User: The target is a HugZ-family heme oxygenase from Campylobacter iguaniorum, possibly just one domain of it, and the binder is an 89-residue minibinder.

Target: MKNNELTEFIDGFASLVISSFDGKTTHSSYAPCLRNEECFYICVSKLASHYANLTNYPNQISIIFLEDECKASSVFDRKRASFSCDCEQIFDERDAIFDKFIAKFSSDETPKILKNLSDFCIFKLILKNGRYVKGFGSAYETSGLNIVNHIMKK

Starting binder: SMSDEELLKRIRELIEKSKKAFDAGDFKKASKYAKELLRLILENAKNSTKLAEVYKVAKVFKSLENSPEDPHVMGYAFVRAAENEVKKL

Folding the sequences together gives this model.
């Protein structure tokens, strides 16, 4: 596998799906995202349920980048990358990171509007262990964005 | 035939009603007022030079109307964004 194949795959996504914990059960949500080097940033409203989960249980998070159903050759074998994560809210660099969202989504006025609302926050996702699956017999373990093992090759 | 002054007064009233309902935890009522505000601006401010930026905000949030986000989250974001533009007037 090429060294940058995983990052090319995940850089194709405008958002990611989040699994978070509320103290009793899991919660599924999503957020717009961008990658900056080895980490991800997500835009989250303070008023959304996942804000509390990310704040109160910042080490009980996983994310997935899952190939769109309509692009997959089979719904039983969609390309995907999933990671366990830690997270933290970014305060001092919030506006600068919002400027990166504005640049990434330059045809959309929404990030400009949200930047000016104190309710909208930036969380940094710190990737831990992950798994990248790109097809039958092509599954890999990761540490952050680094491939560390090829799983079940036959 | 609604003057910009009358329209702006009604806009401010709906902003305050939505914020009050939200602060009281009545998110269904807060969202109702946010939808009324959106409709009021879209129907009446299209050709207003004074309210041009308020109208632009409403157009962005109209395109997000069927977003999978919680309705009270996006409704409150709209009310706050509209308020920010109104405060500049």
């Amino acid at each position: 596998m090429k060294n940058n194949e995983l990052t090319e795959f995940i850089d194709g996504f405008a958002s990611l799906v989040i699994s978070s914990f509320d103290g009793k059960t899991t919660h599924s949500s999503y957020a717009p995202c961008l990658r900056n080097e080895e980490c991800f940033y997500i835009c989250v409203s303070k008023l959304a349920s996942h804000y509390a989960n990310l704040t109160n249980y910042p080490n009980q998070i996983s994310i997935i980048f899952l190939e769109d159903e309509c692009k997959a050759s089979s719904v039983f074998d969609r390309k995907r990358a999933s990671f366990s994560c830690d997270c933290e809210q970014i305060f001092d660099e919030r506006d600068a990171i919002f400027d990166k969202f504005i640049a990434k989504f330059s045809s959309d006025e929404t990030p400009k509007i949200l930047k000016n609302l104190s309710d909208f926050c930036i969380f940094k996702l710190i990737l831990k262990n992950g798994r990248y699956v790109k097809g039958f017999g092509s599954a890999y373990e990761t540490s952050g964005l680094n491939i560390v093992n090829h799983i079940m090759k036959k | 035939s609604m003057s910009d002054e009358e329209l702006l007064k009604r806009i401010r009233e709906l902003i305050e009603k939505s914020k009050k309902a939200f602060d009281a935890g009545d998110f269904k009522k807060a969202s109702k007022y946010a939808k009324e505000l959106l409709r009021l601006i879209l129907e009446n401010a299209k050709n207003s030079t004074k309210l041009a930026e308020v109208y632009k905000v409403a157009k962005v949030f109209k395109s997000l109307e069927n977003s999978p986000e919680d309705p009270h989250v996006m409704g409150y974001a709209f009310v706050r964004a509209a308020e920010n533009e109104v405060k500049k007037l």

Where does the binder sit?

Reply: It covers a largely hydrophobic patch. Binder Val60 and Phe61 lie against the target helix bearing Ile113, while Phe22, Val73 and Tyr76 gather around target loop residue Leu47. Along the binder's fourth helix, Ala77 meets target Phe120, Arg80 pairs with Asp119, and Ala81 touches Leu117. All structures and binding effects here are computed and would need experiments to confirm them.

User: With the best design so far as the template, will E69I and A77S let the binder engage the target more strongly?

Reply: No, much less strongly, the prediction says. Binder loop residue Glu69 has no lasting target contact, whereas Ala77 rests against target Phe120. The mutant has no reliable docked position. A serine hydroxyl may be unwelcome beside that aromatic ring, though either substitution could be responsible.

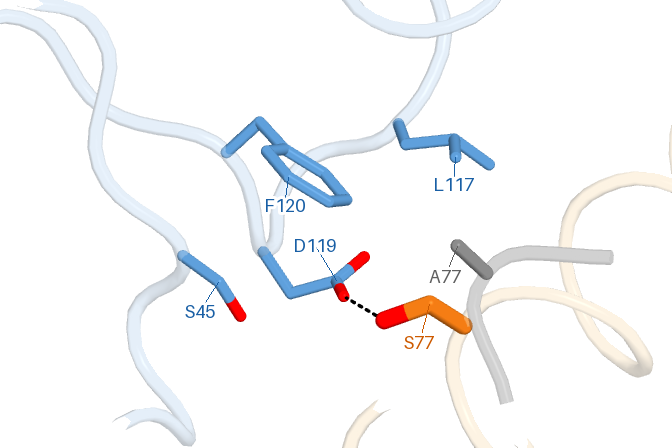
A77S near target Leu117 and Phe120, with the old side chain gray, the new one orange and target residues blue. Only one of the repeated predictions is pictured each time, with dashes for its possible hydrogen bonds; some don't hold up in repeat predictions, and the text doesn't count them.

User: What's the effect of K56N with A81F on binding?

Reply: Negative, and strongly so in the prediction. Lys56, in the binder's third helix, makes no regular contact, but Ala81 sits against target Leu117. The mutant cannot be placed with confidence. A phenyl ring may not fit where a methyl group did, although its effect is not separated from that of K56N.

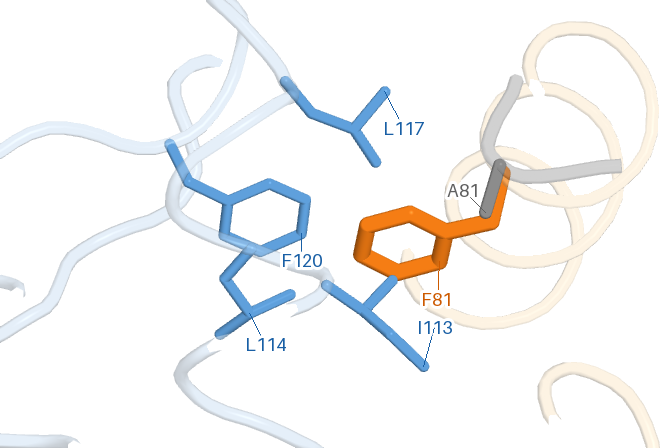
A81F among target Ile113, Leu114, Leu117 and Phe120.

User: If F61M and V73A were made, would you call the result a stronger or weaker binder?

Reply: Much weaker, as predicted. Binder Phe61 leans on target Ile113, and Val73 on Leu47 and Ala48. No dependable complex emerges once both change. Trading a rigid ring for a flexible chain while trimming valine plausibly loosens two hydrophobic contacts at once.

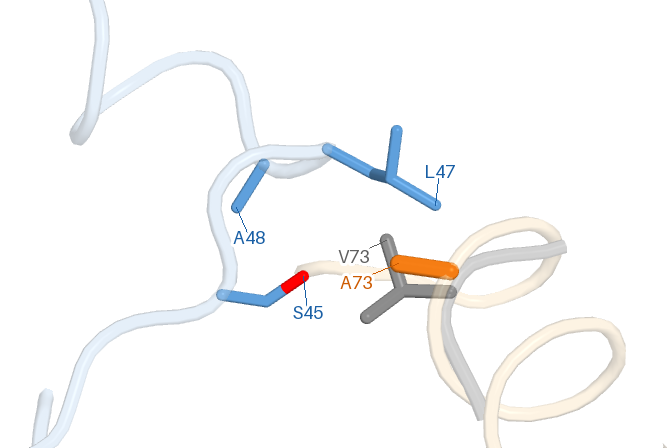
V73A beside target Ser45, Leu47 and Ala48.

User: Do F22S and V73L make this a weaker binder?

Reply: Yes, it is expected to be far weaker. Phe22, in the binder's first helix, shares target Leu47 with Val73, and the mutant's placement is uncertain. Serine removes nonpolar cover from that leucine, while the longer side chain at 73 may crowd the loop. Either could explain the loss.

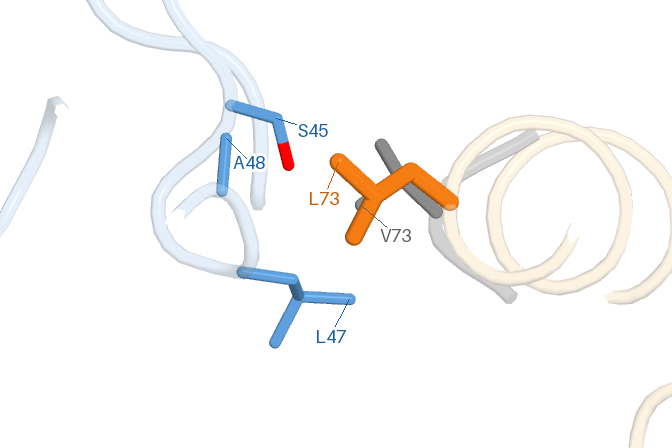
V73L laid onto the template's pose, beside target Ser45, Leu47 and Ala48.

User: Is the binder worse than the template after P68W and N84Q?

Reply: Yes, predicted binding is far worse. Binder loop residue Pro68 touches target Tyr30, and Asn84 in the fourth helix hydrogen-bonds to the backbone of target Asn116. The mutant yields no trustworthy pose. Tryptophan could disturb the loop, or glutamine's extra length could misplace the amide.

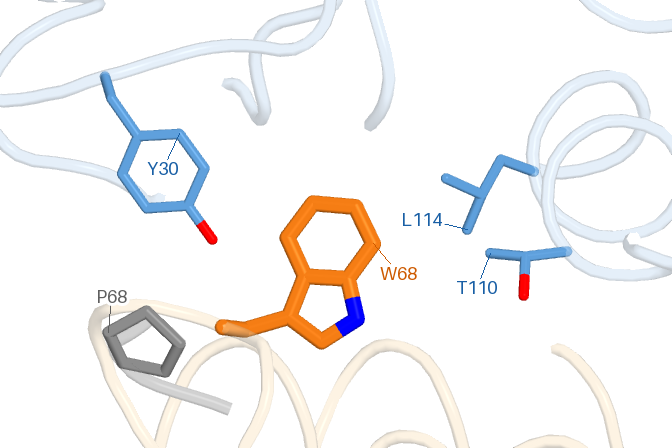
P68W laid onto the template's pose, near target Tyr30, Thr110 and Leu114.

User: Is the binder improved by E69F and A77V?

Reply: It appears not; computed binding worsens sharply, and the docking is again uncertain. Binder Ala77 may have too little room against target Phe120 for a branched side chain. However, both mutants at 77 also replace the noncontacting Glu69 with a hydrophobic residue, so the cause remains open.

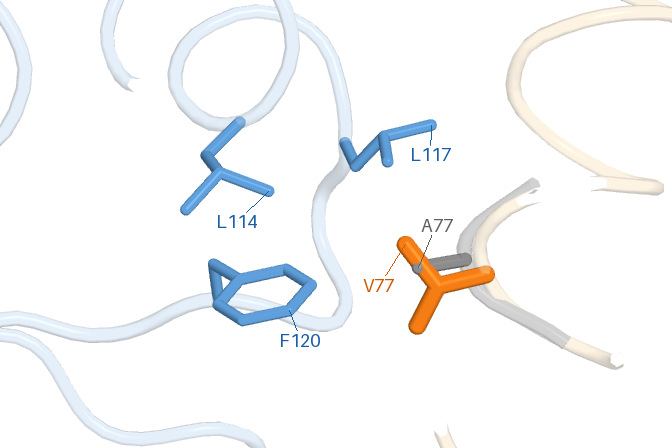
A77V facing target Leu114, Leu117 and Phe120.

User: Will V60I and S67D let the binder engage the target more strongly?

Reply: No, less strongly in the model. Binder Val60 contacts target Glu109, Thr110 and Ile113, while isoleucine keeps only Glu109 and Ile113. The larger side chain may sit less well along this helix. Loop position 67 stays clear of the target as serine or aspartate, though the new charge could matter indirectly.

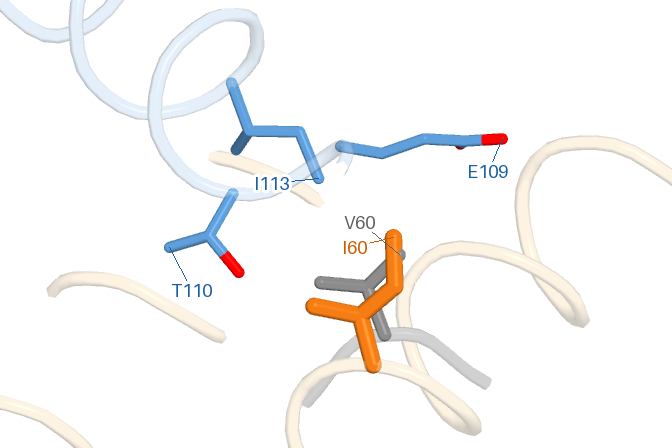
V60I against target Glu109, Thr110 and Ile113.

User: What's the effect of S31N with Y76H?

Reply: Positive, by prediction, so this mutant becomes the template. Position 31, in the binder's second helix, makes no sustained contact before or after. Binder Tyr76 lies against target Leu47, whereas histidine only grazes Leu47 and Asp119. A smaller polar ring might suit a spot between a hydrophobic and an acidic residue, but the contacts do not really explain the gain.

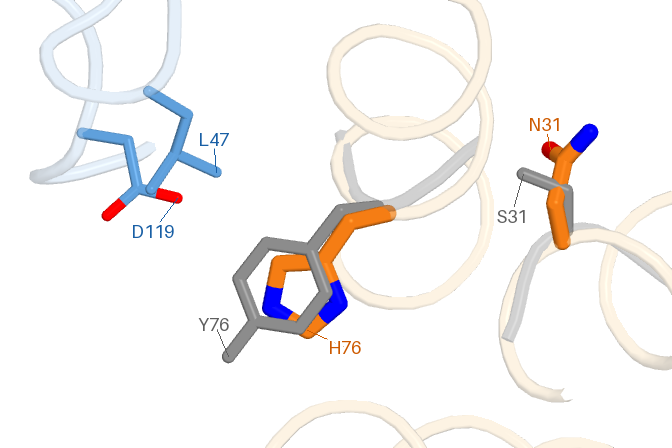
Y76H and S31N, with target Leu47 and Asp119.

User: With M74V and R80Y, would you call the result stronger or weaker?

Reply: Weaker, according to the prediction. Binder Arg80 gives up its salt bridge to target Asp119, and tyrosine merely brushes Leu117. Neither residue at nearby position 74 holds a target contact. Binder His76 gains a hydrogen bond to Asp119 and Ala81 regains contact with Leu117, but Phe61 loses Ile113. These shifts suggest a less favorable seating overall.

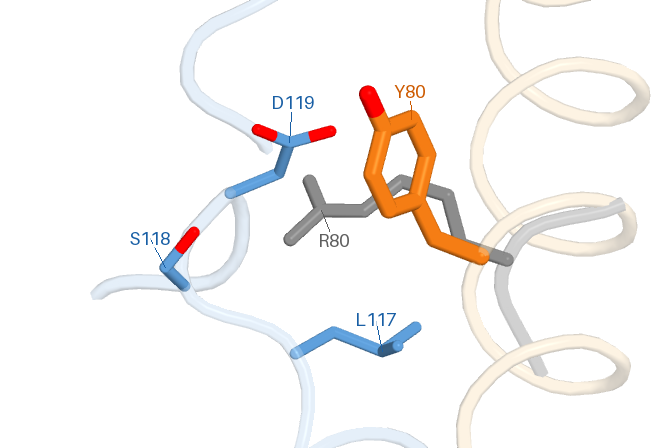
R80Y near target Leu117, Ser118 and Asp119.

User: Do E69L and R80I make it a weaker binder?

Reply: Yes, far weaker in the prediction. Binder Ile80 exchanges the Asp119 salt bridge for contact with target Leu117, which Ala81 also picks up. Leu69, like the glutamate, stays off the target. Every hydrophobic replacement of Glu69 has now appeared in a poor mutant, so this loop may prefer a polar residue, though the change at 80 could also be costly.

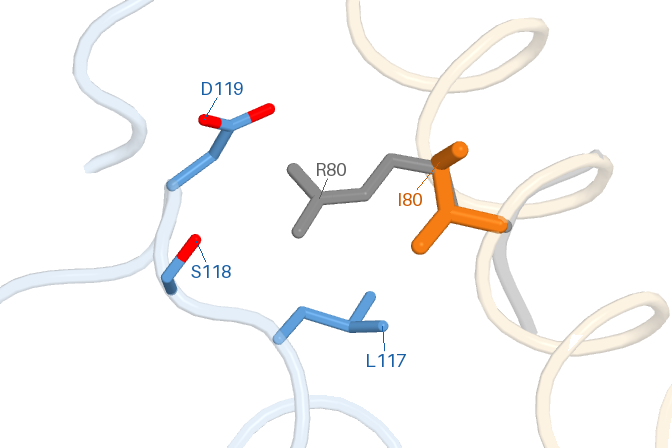
R80I near target Leu117, Ser118 and Asp119.

User: After V60I and A77V, is the binder worse than the template?

Reply: Yes, it is modelled as binding much worse. Binder Val60 normally meets the target's Ile113 helix and Ala77 meets Phe120, but this mutant has no credible placement. V60I still docked when paired with S67D, and Glu69 is intact here, which strengthens the suspicion that position 77 needs to stay small.

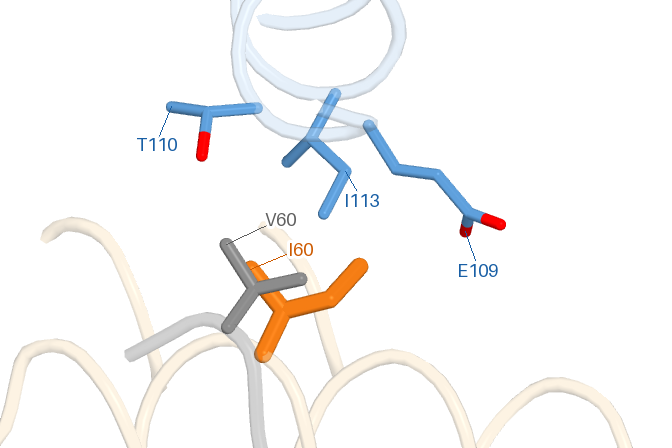
V60I beside target Glu109, Thr110 and Ile113.

User: Is the binder improved by L64Y and D70E?

Reply: It appears so; predicted binding improves, and both substitutions enter the template. Leu64, in the binder's third helix, hardly reaches target Thr110, while tyrosine rests against it and forms a hydrogen bond. In the binder loop, Asp70 only skims target Ser49. Glutamate, one carbon longer, contacts Ala48 and hydrogen-bonds to both the backbone and side chain of Ser49. Binder His72 also gains a hydrogen bond to the Leu47 backbone. Extra reach seems useful at both positions, though their contributions cannot be separated.

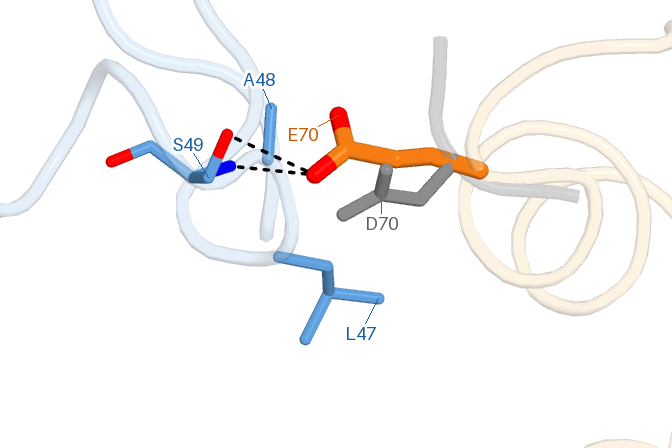
D70E beside target Leu47, Ala48 and Ser49.

User: Will V57I and V73L let it engage the target more strongly?

Reply: No, the prediction is for much weaker engagement. Position 57, in the binder's third helix, has only slight contact with target Ile113 either way. Binder Leu73 still meets Leu47 and Ala48, but the hydrogen bonds from Glu70 to Ser49 and from His72 to Leu47 disappear. A new one from binder Glu69 to target Tyr30 does not compensate. Leucine may push the target loop out of reach.

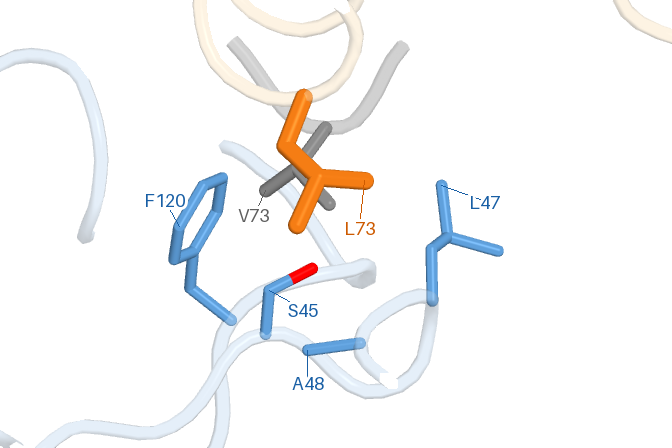
V73L among target Ser45, Leu47, Ala48 and Phe120.

User: What do F61M and E70Q do to binding?

Reply: Negative, with a large predicted loss. Binder Met61 keeps the contact with target Ile113, but Gln70 loses glutamate's hold on Ala48 and Ser49. Binder His72 also releases the Leu47 backbone, although Asn84 recovers its bond to the Asn116 backbone. A charged carboxylate probably accepts the serine's hydrogen bonds better than a neutral amide does. Methionine may share the blame, since both mutants containing it fare badly.

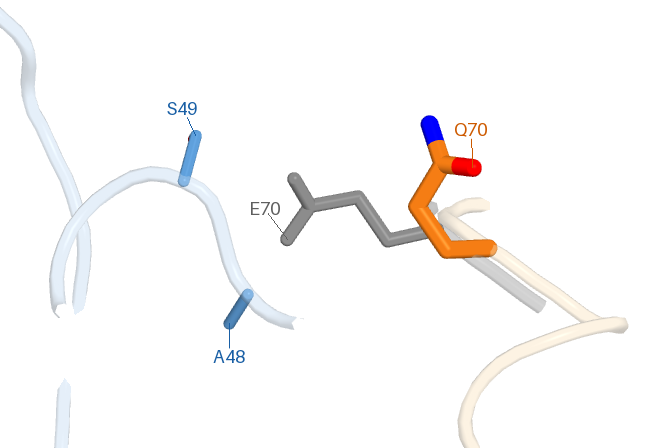
E70Q beside target Ala48 and Ser49.

User: If F22L and R80A were made, would the result be stronger or weaker?

Reply: Stronger, as computed, and both are carried forward. Binder Leu22 touches target Leu47 more lightly than phenylalanine does. In this template, Arg80 already lacks its salt bridge and only brushes target Leu117, as alanine does too. Binder Val60 loses contact with Thr110. These contacts do not account for the gain. Alanine may favor the helix without the bulk of tyrosine or isoleucine, but that is an inference.

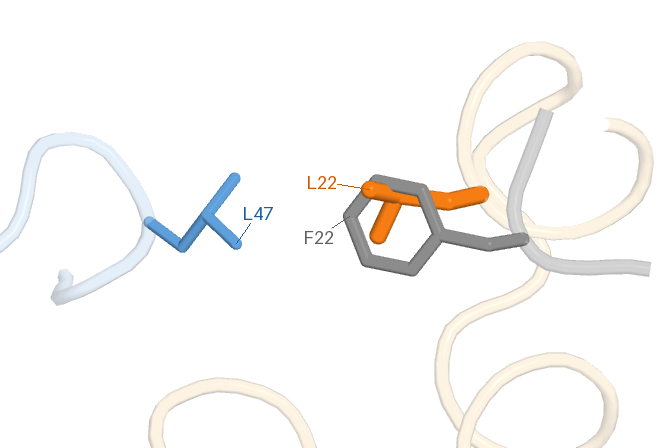
F22L beside target Leu47.

User: Which design is best overall?

Reply: The one carrying F22L, S31N, L64Y, D70E, Y76H and R80A. It is predicted to bind far better than the starting design, with a confidently modelled interface.

Final binder: SMSDEELLKRIRELIEKSKKALDAGDFKKANKYAKELLRLILENAKNSTKLAEVYKVAKVFKSYENSPEEPHVMGHAFVAAAENEVKKL

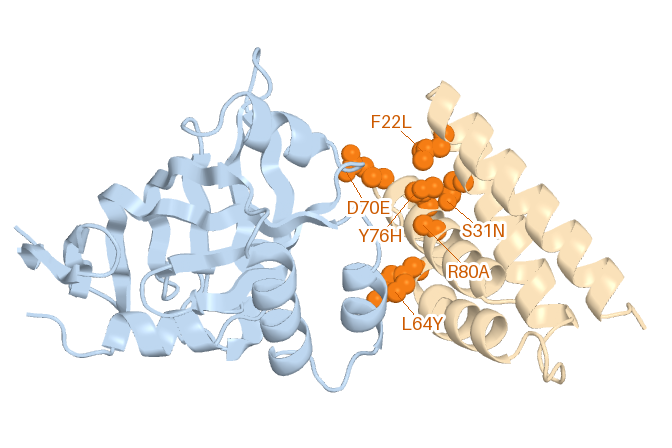
The final complex, with the target pale blue, the binder pale orange and side chains that differ from the start as orange spheres.

User: So what does this target want from a binder?

Reply: The predictions favor a close hydrophobic fit bordered by hydrogen bonds. Along the target helix, binder Val60 and Phe61 cover Ile113, while Tyr64 supplies a ring and a hydroxyl for Thr110. At the target's Leu47 loop, they favor a compact valine at binder position 73, histidine at 76 against Leu47, His72 bonding to the backbone, and a glutamate at 70 that reaches Ser49. Target Phe120 seems best met by a small nonpolar Ala77. The salt bridge to target Asp119 appears dispensable in the final design.

The predictions discourage enlarging binder positions 60, 77 or 81, shrinking or lengthening Val73, putting serine at 77 or methionine at 61, neutralizing Glu70, and making position 69 hydrophobic. Every mutant carries two substitutions, so these preferences for single positions remain inferences.